# Design review: a minibinder against a bacterial hemerythrin-like domain-containing protein

The target was a hemerythrin-like domain-containing protein from bacteria.

Target sequence: MARRHESLILLSHGHHHGLVLSLRVRRAFARGSPDADELRELARAVVVFFESDLVRHFAAEEEGLFPIMEANLGRLSLIEELREEHSRFRAWVEELRRLMKTDASAETLQAFGALLHDHIRKEERVLFPIFEQRMPPEEARRAGEAIARRLAVLSPRDGG

Starting binder sequence: SFKEYLDSVIELLKEEAIEGSKTIPDPQDLLDDLVKHNVGMFDWAAEKMGLTPEELFKLVIEAAKQ

Computed backbone of the complex, before any changes:
């Protein structure tokens, strides 16, 4: 039975929390239009998850995984896309923080949830296979150490 | 709650299995694909439910066929 490369497992473990959040967002809007209190609670959940989990996850990718991949494989348009998406998440969270004292934007919450799902799927199904197929073994292990070191800098085990 | 979180993880795995079954007809190949690309969800759910990976796969595939 094939398994995810051990250097990527910690990132994959973090991904399921993001997928659960994205499902929560999708379900909230599937039940009908959320009212103002529901939007506020959802925005709070998104902001809390971003600060407690995604900041660390994105740092491990941006400071560990992506630079090591680029050093070995050259510039990849996929990595550029993933960095741009990280910037979009940051911008949306900034907007949500500002709006938490008023009504949260339904459009922003839906966009965040949808992109987070697609972002994680793209990492698992496109980026990670490229790593597994093309990275030299020593460099793959080095990436795993960089990822683990970055994730371990934060003490909390609770991602949200 | 924990129960709601577990139900969400199972739902996500079912969605992945439905999608994968569209292009992967062999059950063992589908299991390998599901586990590989969802290792966090798969490992966590199998542990919490007290199932082997094969037992969890069977549950997810049967639910996806319904």
């Amino acid at each position: 039975m094939a398994r995810r490369h051990e250097s990527l497992i910690l990132l994959s473990h973090g991904h399921h929390h993001g997928l659960v959040l994205s499902l929560r967002v999708r379900r909230a809007f599937a039940r009908g239009s959320p009212d103002a209190d529901e939007l506020r609670e959802l925005a709070r959940a998104v902001v809390v998850f971003f600060e407690s989990d995604l900041v660390r996850h994105f740092a491990a990718e941006e400071e560990g995984l992506f630079p090591i991949m680029e050093a070995n494989l050259g510039r990849l348009s996929l990595i550029e896309e993933l960095r741009e998406e990280h910037s979009r998440f940051r911008a949306w969270v900034e907007e949500l923080r500002r709006l938490m004292k008023t009504d949260a934007s339904a459009e922003t919450l839906q966009a965040f949830g949808a992109l987070l799902h697609d972002h994680i799927r793209k990492e698992e199904r496109v980026l990670f296979p490229i790593f597994e197929q093309r990275m030299p073994p020593e460099e793959a292990r080095r990436a795993g150490e960089a990822i683990a070191r970055r994730l371990a800098v934060l003490s909390p085990r609770d991602g949200g | 709650s924990f129960k709601e979180y577990l139900d969400s993880v199972i739902e996500l795995l079912k969605e992945e299995a439905i999608e994968g079954s569209k292009t992967i007809p062999d059950p063992q190949d589908l299991l390998d694909d599901l586990v590989k690309h969802n290792v966090g969800m798969f490992d966590w759910a199998a542990e919490k439910m007290g199932l082997t990976p094969e037992e969890l796969f069977k549950l997810v595939i049967e639910a996806a066929k319904q």

All structures and effects on binding described here were predicted computationally, and none was measured.

## Round 1: H37N

Once H37N was made, the predicted interaction with the target stayed about the same, and the starting design remained the running best. In binder helix 2, His37 had hydrogen-bonded to the target's Arg4 and Glu124 backbone. Asparagine kept only the packing against target Arg125, suggesting that those bonds were dispensable or offset by new contacts elsewhere.

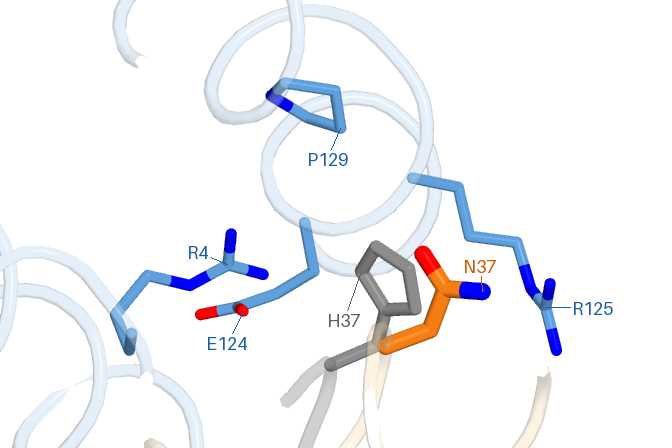
H37N with target Arg4, Glu124, Arg125 and Pro129, showing the old side chain in gray, the new in orange and target residues in blue. Each close-up shows one of several predicted models, with close polar atoms joined by dashes; the text counts only contacts that most of the models share.

## Round 2: L12Y

Modeling suggested that, upon L12Y, the binder lost much of its affinity. Leu12, in binder helix 1, had rested on a hydrophobic patch formed by target Leu19, Val20 and Leu23. Tyrosine kept only Leu19, probably because its large, polar-tipped ring fitted the patch poorly.

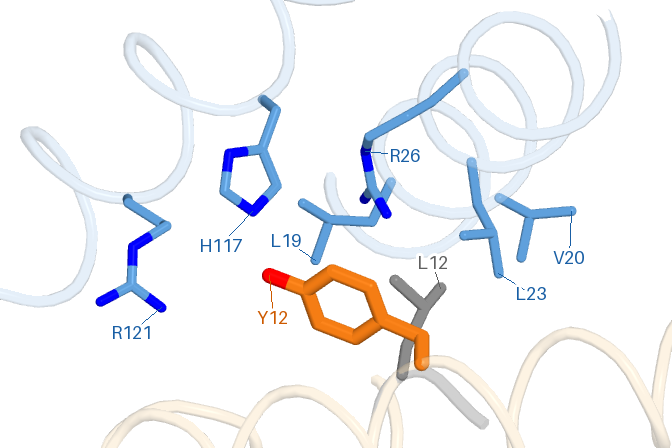
L12Y with target residues including Leu19, Val20 and Leu23.

## Round 3: Y5L

The model suggested that Y5L left affinity lower than before. Tyr5, in binder helix 1, had hydrogen-bonded to target His16 and His17 while lying against His16 and Val20. Leucine, lacking both ring and hydroxyl, only grazed Val20.

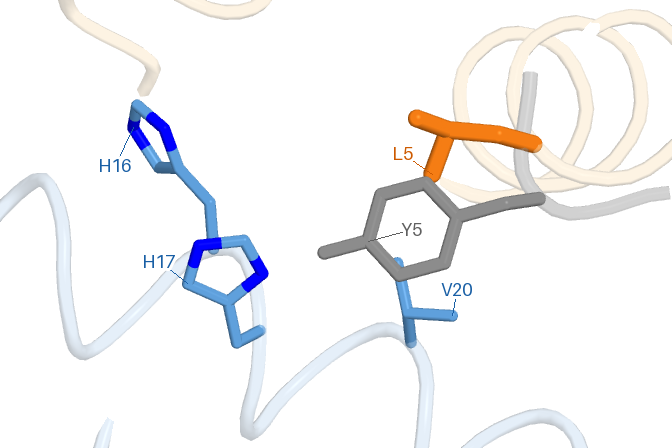
Y5L with target His16, His17 and Val20.

## Round 4: M41R

M41R left the design a far weaker predicted binder. Met41, in binder helix 3, had nestled against target His16 and Leu19. The variant could not be placed reliably, so its contacts were unknown, but a charge plausibly suited this partly hydrophobic site badly.

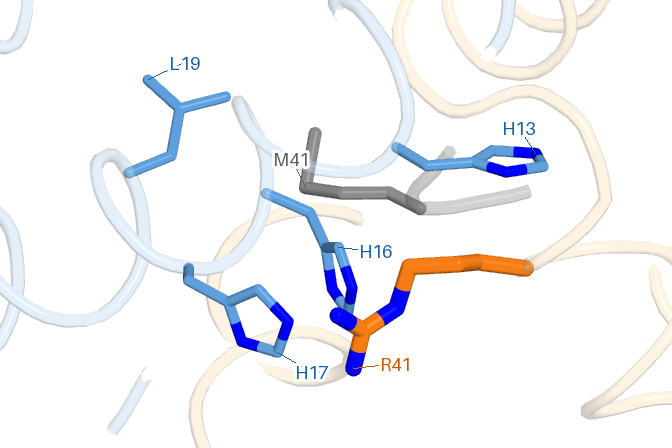
M41R overlaid on the earlier pose, with target His13, His16, His17 and Leu19.

## Round 5: Y5T

Once Y5T was made, the modeled interaction was severely undermined. Threonine made no lasting contact with the target, and the binder shifted its pose. Together with Y5L, this suggested that the position needed tyrosine's reach and hydrogen bonding to engage target His16 and His17.

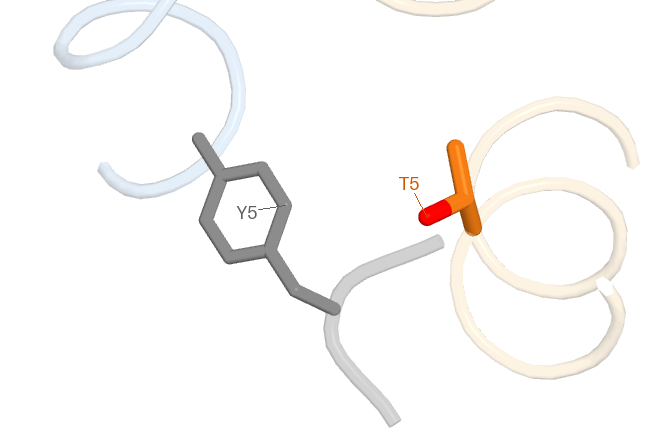
Y5T with the old binder overlaid on the new pose and no target residue near enough to draw.

## Round 6: V39G

Upon V39G, modeled affinity fell sharply. Val39, in binder helix 3, had leaned on target Arg4, whereas glycine only brushed the target's Ser12, His13, His16 and Glu124. Lost packing and a more flexible backbone may both have contributed.

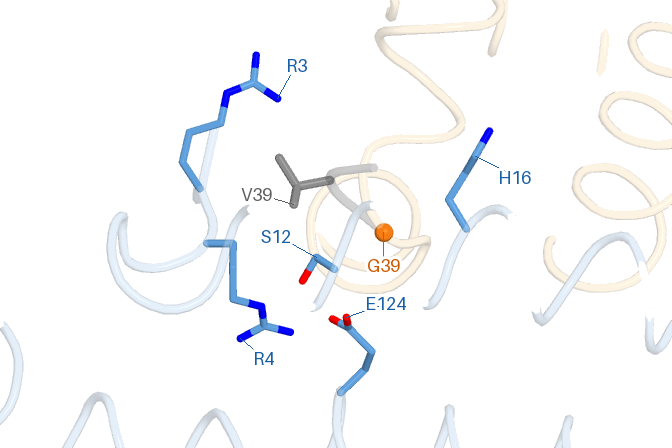
V39G with target Arg3, Arg4, Ser12, His16 and Glu124.

## Round 7: E15Y, E16Y and D33Q

The model put affinity far lower after E15Y, E16Y and D33Q. All three removed binder salt bridges: in helix 1, Glu15 had paired with target Arg26 and Glu16 with target Arg121 and Arg125, while Asp33 in helix 2 had shared Arg125. No dependable pose emerged. Lost charge complementarity was a likely cause, though no single mutation could be blamed.

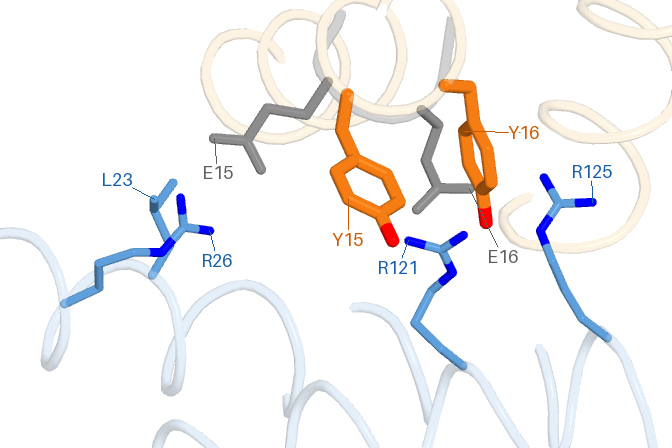
E15Y and E16Y overlaid on the earlier pose, with target Leu23, Arg26, Arg121 and Arg125.

## Round 8: E15K

E15K made the design a much weaker binder in the prediction, and its placement became uncertain. Lysine put a positive charge where glutamate had paired with target Arg26, presumably turning attraction into repulsion.

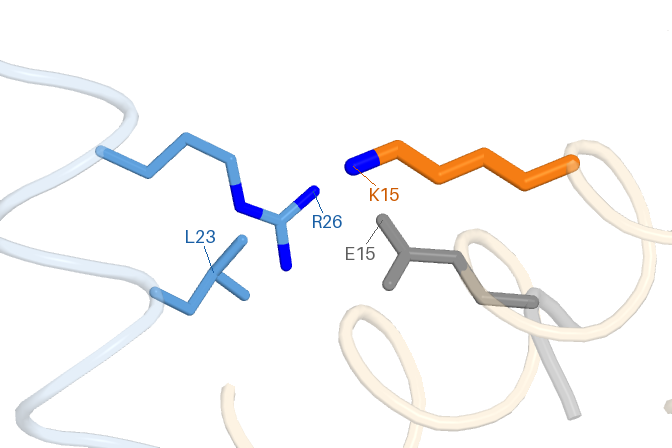
E15K overlaid on the earlier pose, with target Leu23 and Arg26.

## Round 9: G40D

With G40D in place, the predicted interaction was weakened. Gly40, in binder helix 3, had lightly touched target Ser12, His13 and His16. Aspartate formed a salt bridge with target Arg3, but binder Lys36 lost its backbone hydrogen bond to target Arg4. Making room for a side chain may have cost more than the bridge returned.

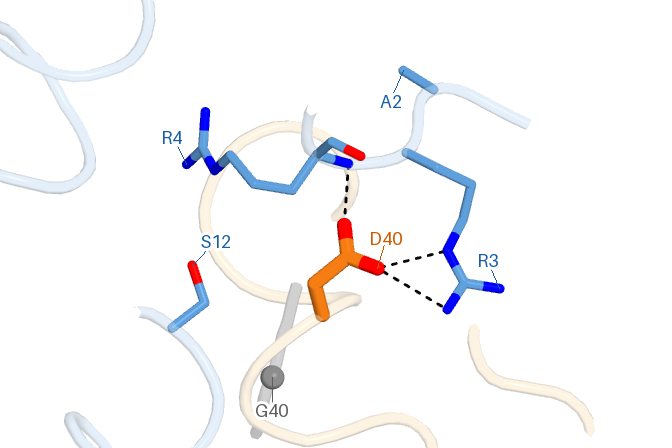
G40D with the old binder overlaid on the new pose, beside target Ala2, Arg3, Arg4 and Ser12.

## Round 10: K36F, H37F and G40E

Modeling suggested a large loss of affinity upon K36F, H37F and G40E. Both phenylalanines in binder helix 2 found packing partners, but Lys36's salt bridge to target Glu132 disappeared, as did both original residues' hydrogen bonds. Binder Glu40 only skimmed target His13. The added nonpolar contact apparently failed to compensate, although this round did not separate the three effects.

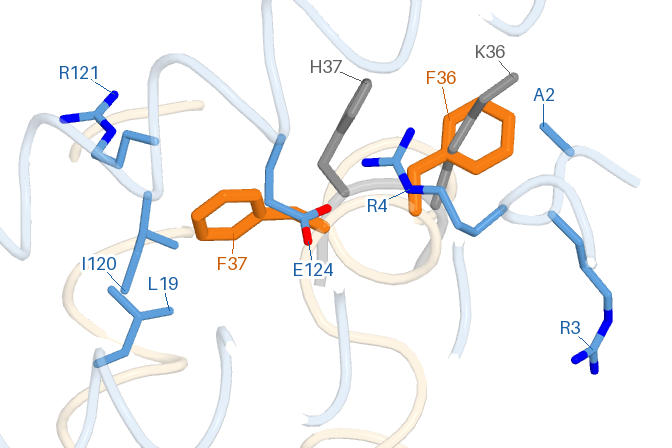
H37F and K36F with target residues including Ala2, Arg4, Leu19, Arg121 and Glu124.

## Round 11: H37F

The model suggested that H37F alone left affinity far lower than before. The ring lay against target Arg121, Glu124 and Arg125 without histidine's hydrogen bonds, and binder Tyr5 and Ser8 also lost contacts. Since asparagine had given up the same bonds harmlessly, the likelier problem was a bulky nonpolar group among charged residues.

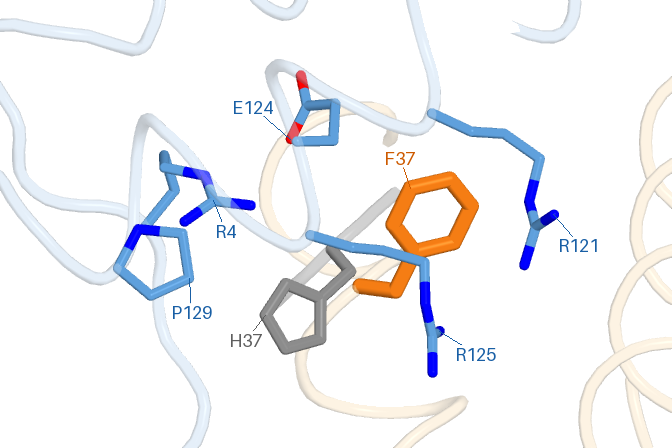
H37F with target Arg4, Arg121, Glu124, Arg125 and Pro129.

## Round 12: E11Q, D33Y and G40Q

E11Q, D33Y and G40Q left a far weaker predicted binder. Its Gln11, in helix 1, still touched target Leu23, while its Tyr33 traded the salt bridge to target Arg125 for a hydrogen bond. Binder Gln40 pressed against target Ile9, Ser12 and His13, hydrogen-bonding to the last. Lost negative charge or crowding at position 40 could have outweighed these additions.

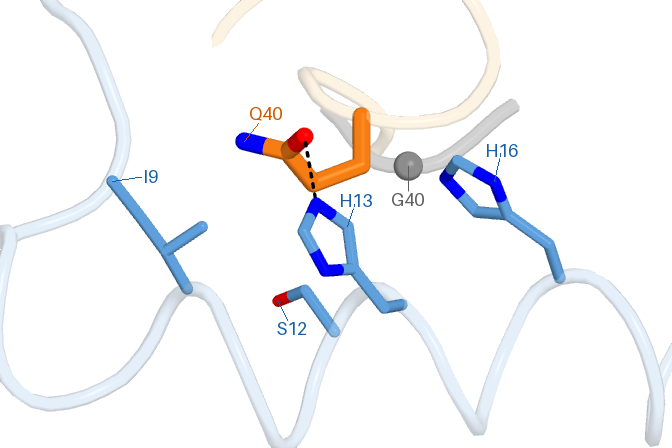
G40Q with target Ile9, Ser12, His13 and His16.

## Round 13: S8D, H37S and M41F

Once S8D, H37S and M41F were made, the computed interaction was greatly weakened. In binder helix 1, Asp8 replaced serine's hydrogen bond to target Arg27 with a salt bridge but lost target Val20. Binder Ser37 scarcely reached histidine's former partners, and Phe41 kept target His16 but lost Leu19. Poorer coverage of the hydrophobic patch was one possible cause.

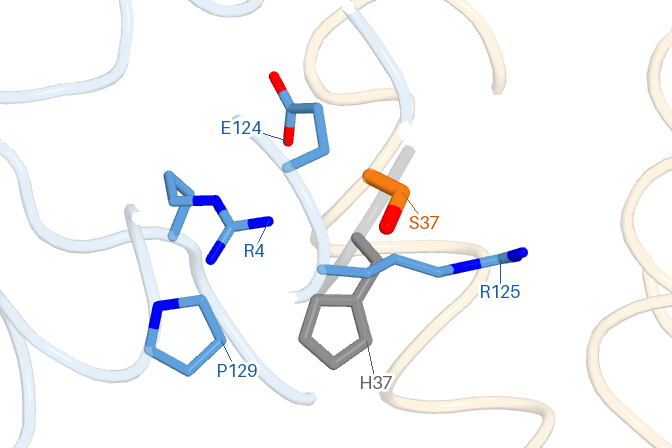
H37S with target Arg4, Glu124, Arg125 and Pro129.

## Round 14: K3E, D7E and L31M

Modeling suggested that, upon K3E, D7E and L31M, the binder gained affinity, and this variant became the running best. In binder helix 1, Glu7 formed a salt bridge with target Arg27 that the shorter aspartate had not made. Binder position 3 stayed out of steady contact, and Met31 in helix 2 gave up leucine's contact with target Met1. The bridge and a more negative charge plausibly suited this arginine-rich site, but no mutation was tested alone.

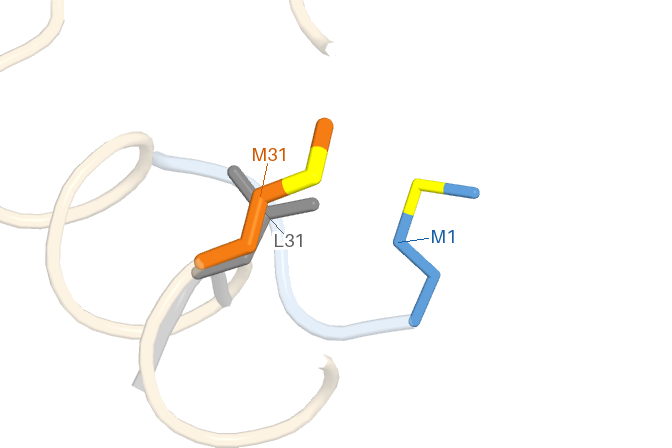
L31M with target Met1.

## Round 15: I24F

The model left affinity about where it was after I24F, which was not carried forward. Neither side chain at this binder loop position held a contact with the target. A new contact between binder Asp32 and target Met1 brought no evident benefit.

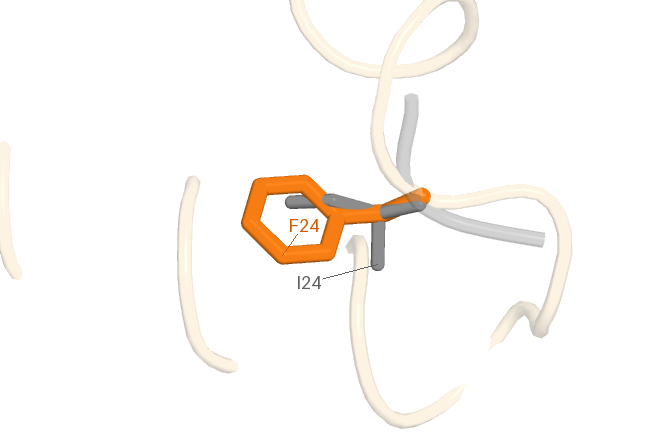
I24F, with no target residue near enough to draw.

## Round 16: E16Q, D33Q and H37D

E16Q, D33Q and H37D gave a weaker predicted binder than the running best. Its Gln16 and Gln33 still touched target Arg121 and Arg125, respectively, but without salt bridges. Binder Asp37 paired with both arginines and target Arg4, yet sat close to the target's like-charged Glu124. Binder Tyr5 also lost target His16, and binder Met41 lost target Leu19. The new bridges apparently could not cover these costs.

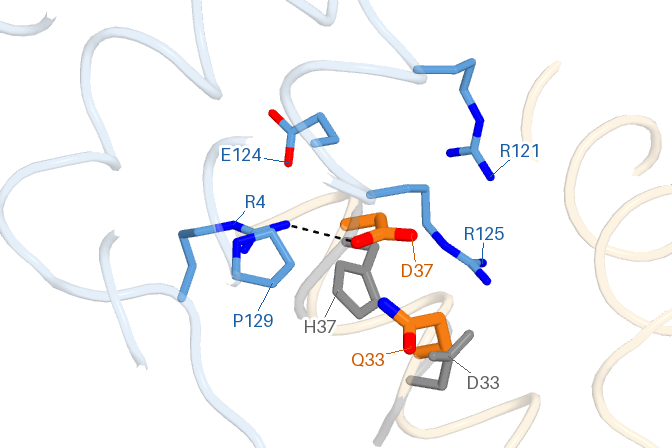
H37D and D33Q with target Arg4, Arg121, Glu124, Arg125 and Pro129.

## Round 17: E7D, L12V and E15D

Once E7D, L12V and E15D were made, the predicted interaction was roughly preserved, and the running best stood. Binder Val12 held target Leu19 and Leu23 but not Val20, and binder Asp15 kept the bridge to target Arg26. Binder Asp7 released target Arg27, which paired with binder Glu11 instead, perhaps offsetting the loss.

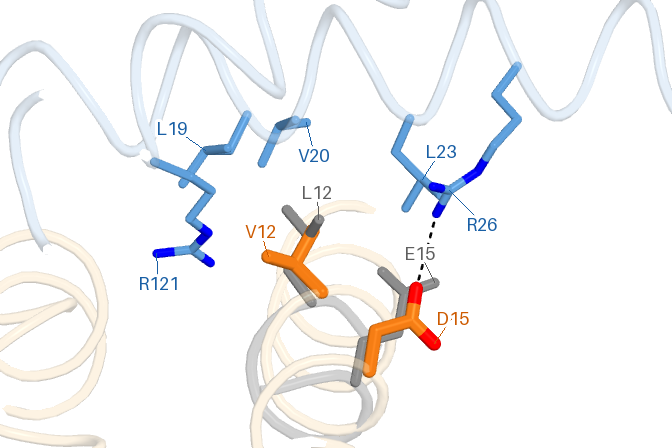
L12V and E15D with target Leu19, Val20, Leu23, Arg26 and Arg121.

## Round 18: G40L

Upon G40L, the binder lost much of its modeled affinity. Leucine settled against target His13 and His16, but binder Asp43 lost its hydrogen bond to His13 and binder Trp44 its packing against His16. The side chain seemingly displaced its neighbors, consistent with glycine letting helix 3 sit close to the target.

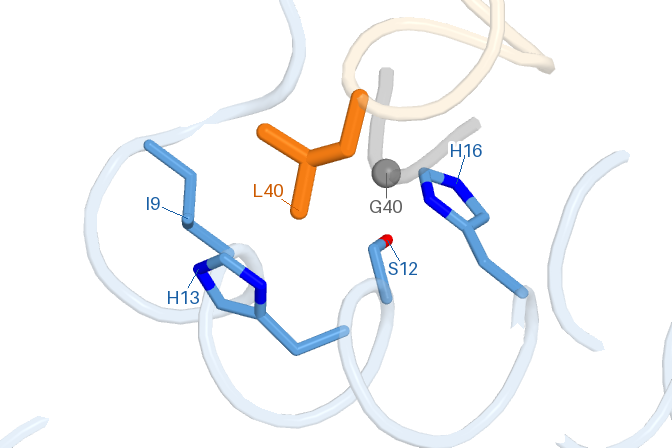
G40L with target Ile9, Ser12, His13 and His16.

## Round 19: P53A

The model suggested that P53A left affinity higher than before, and the mutation was kept. In binder helix 4, neither the running best's proline nor the new alanine steadily touched the target, so contacts did not explain the gain.

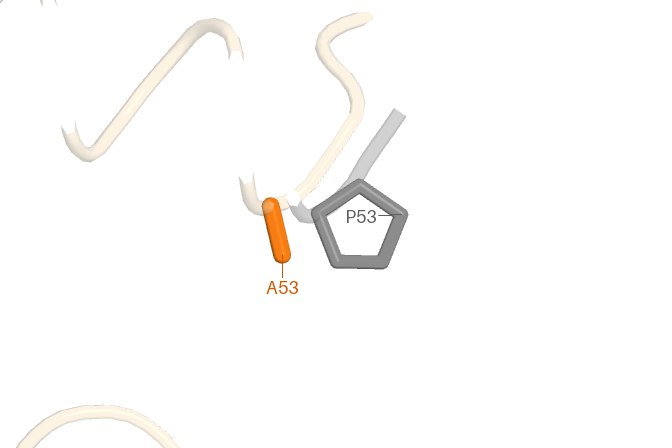
P53A, with no target residue near enough to draw.

## The design with K3E, D7E, L31M and P53A

The overall best design carried K3E, D7E, L31M and P53A. It was predicted to bind better than the start, with a confidently modeled interface.

Final binder sequence: SFEEYLESVIELLKEEAIEGSKTIPDPQDLMDDLVKHNVGMFDWAAEKMGLTAEELFKLVIEAAKQ

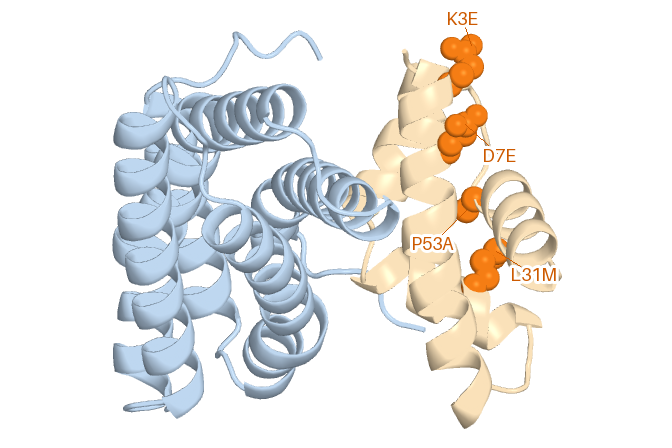
The final complex, with the target in pale blue, the binder in pale orange and side chains that differ from the start as orange spheres.

## What the predictions favored

The predictions favored a binder that covered target His16, Leu19, Val20 and Leu23 with Tyr5, Met41 and an aliphatic residue at position 12, supported by Trp44. Shorter replacements for binder Tyr5, tyrosine at 12 and arginine at 41 all fared poorly. In binder helix 3, valine was preferred to glycine at 39, and every variant that replaced Gly40 lost predicted affinity.

Around this core, the predictions favored acidic binder residues facing the target's arginines: glutamate or aspartate at 15 for Arg26 and, on the evidence of combined mutations only, Glu16 and Asp33 for Arg121 and Arg125, with an acid within reach of Arg27. Binder position 37 suited histidine or asparagine but not phenylalanine. The main changes to avoid were removing or reversing those negative charges and adding bulk at positions 12, 37 or 40, even where it created new contacts.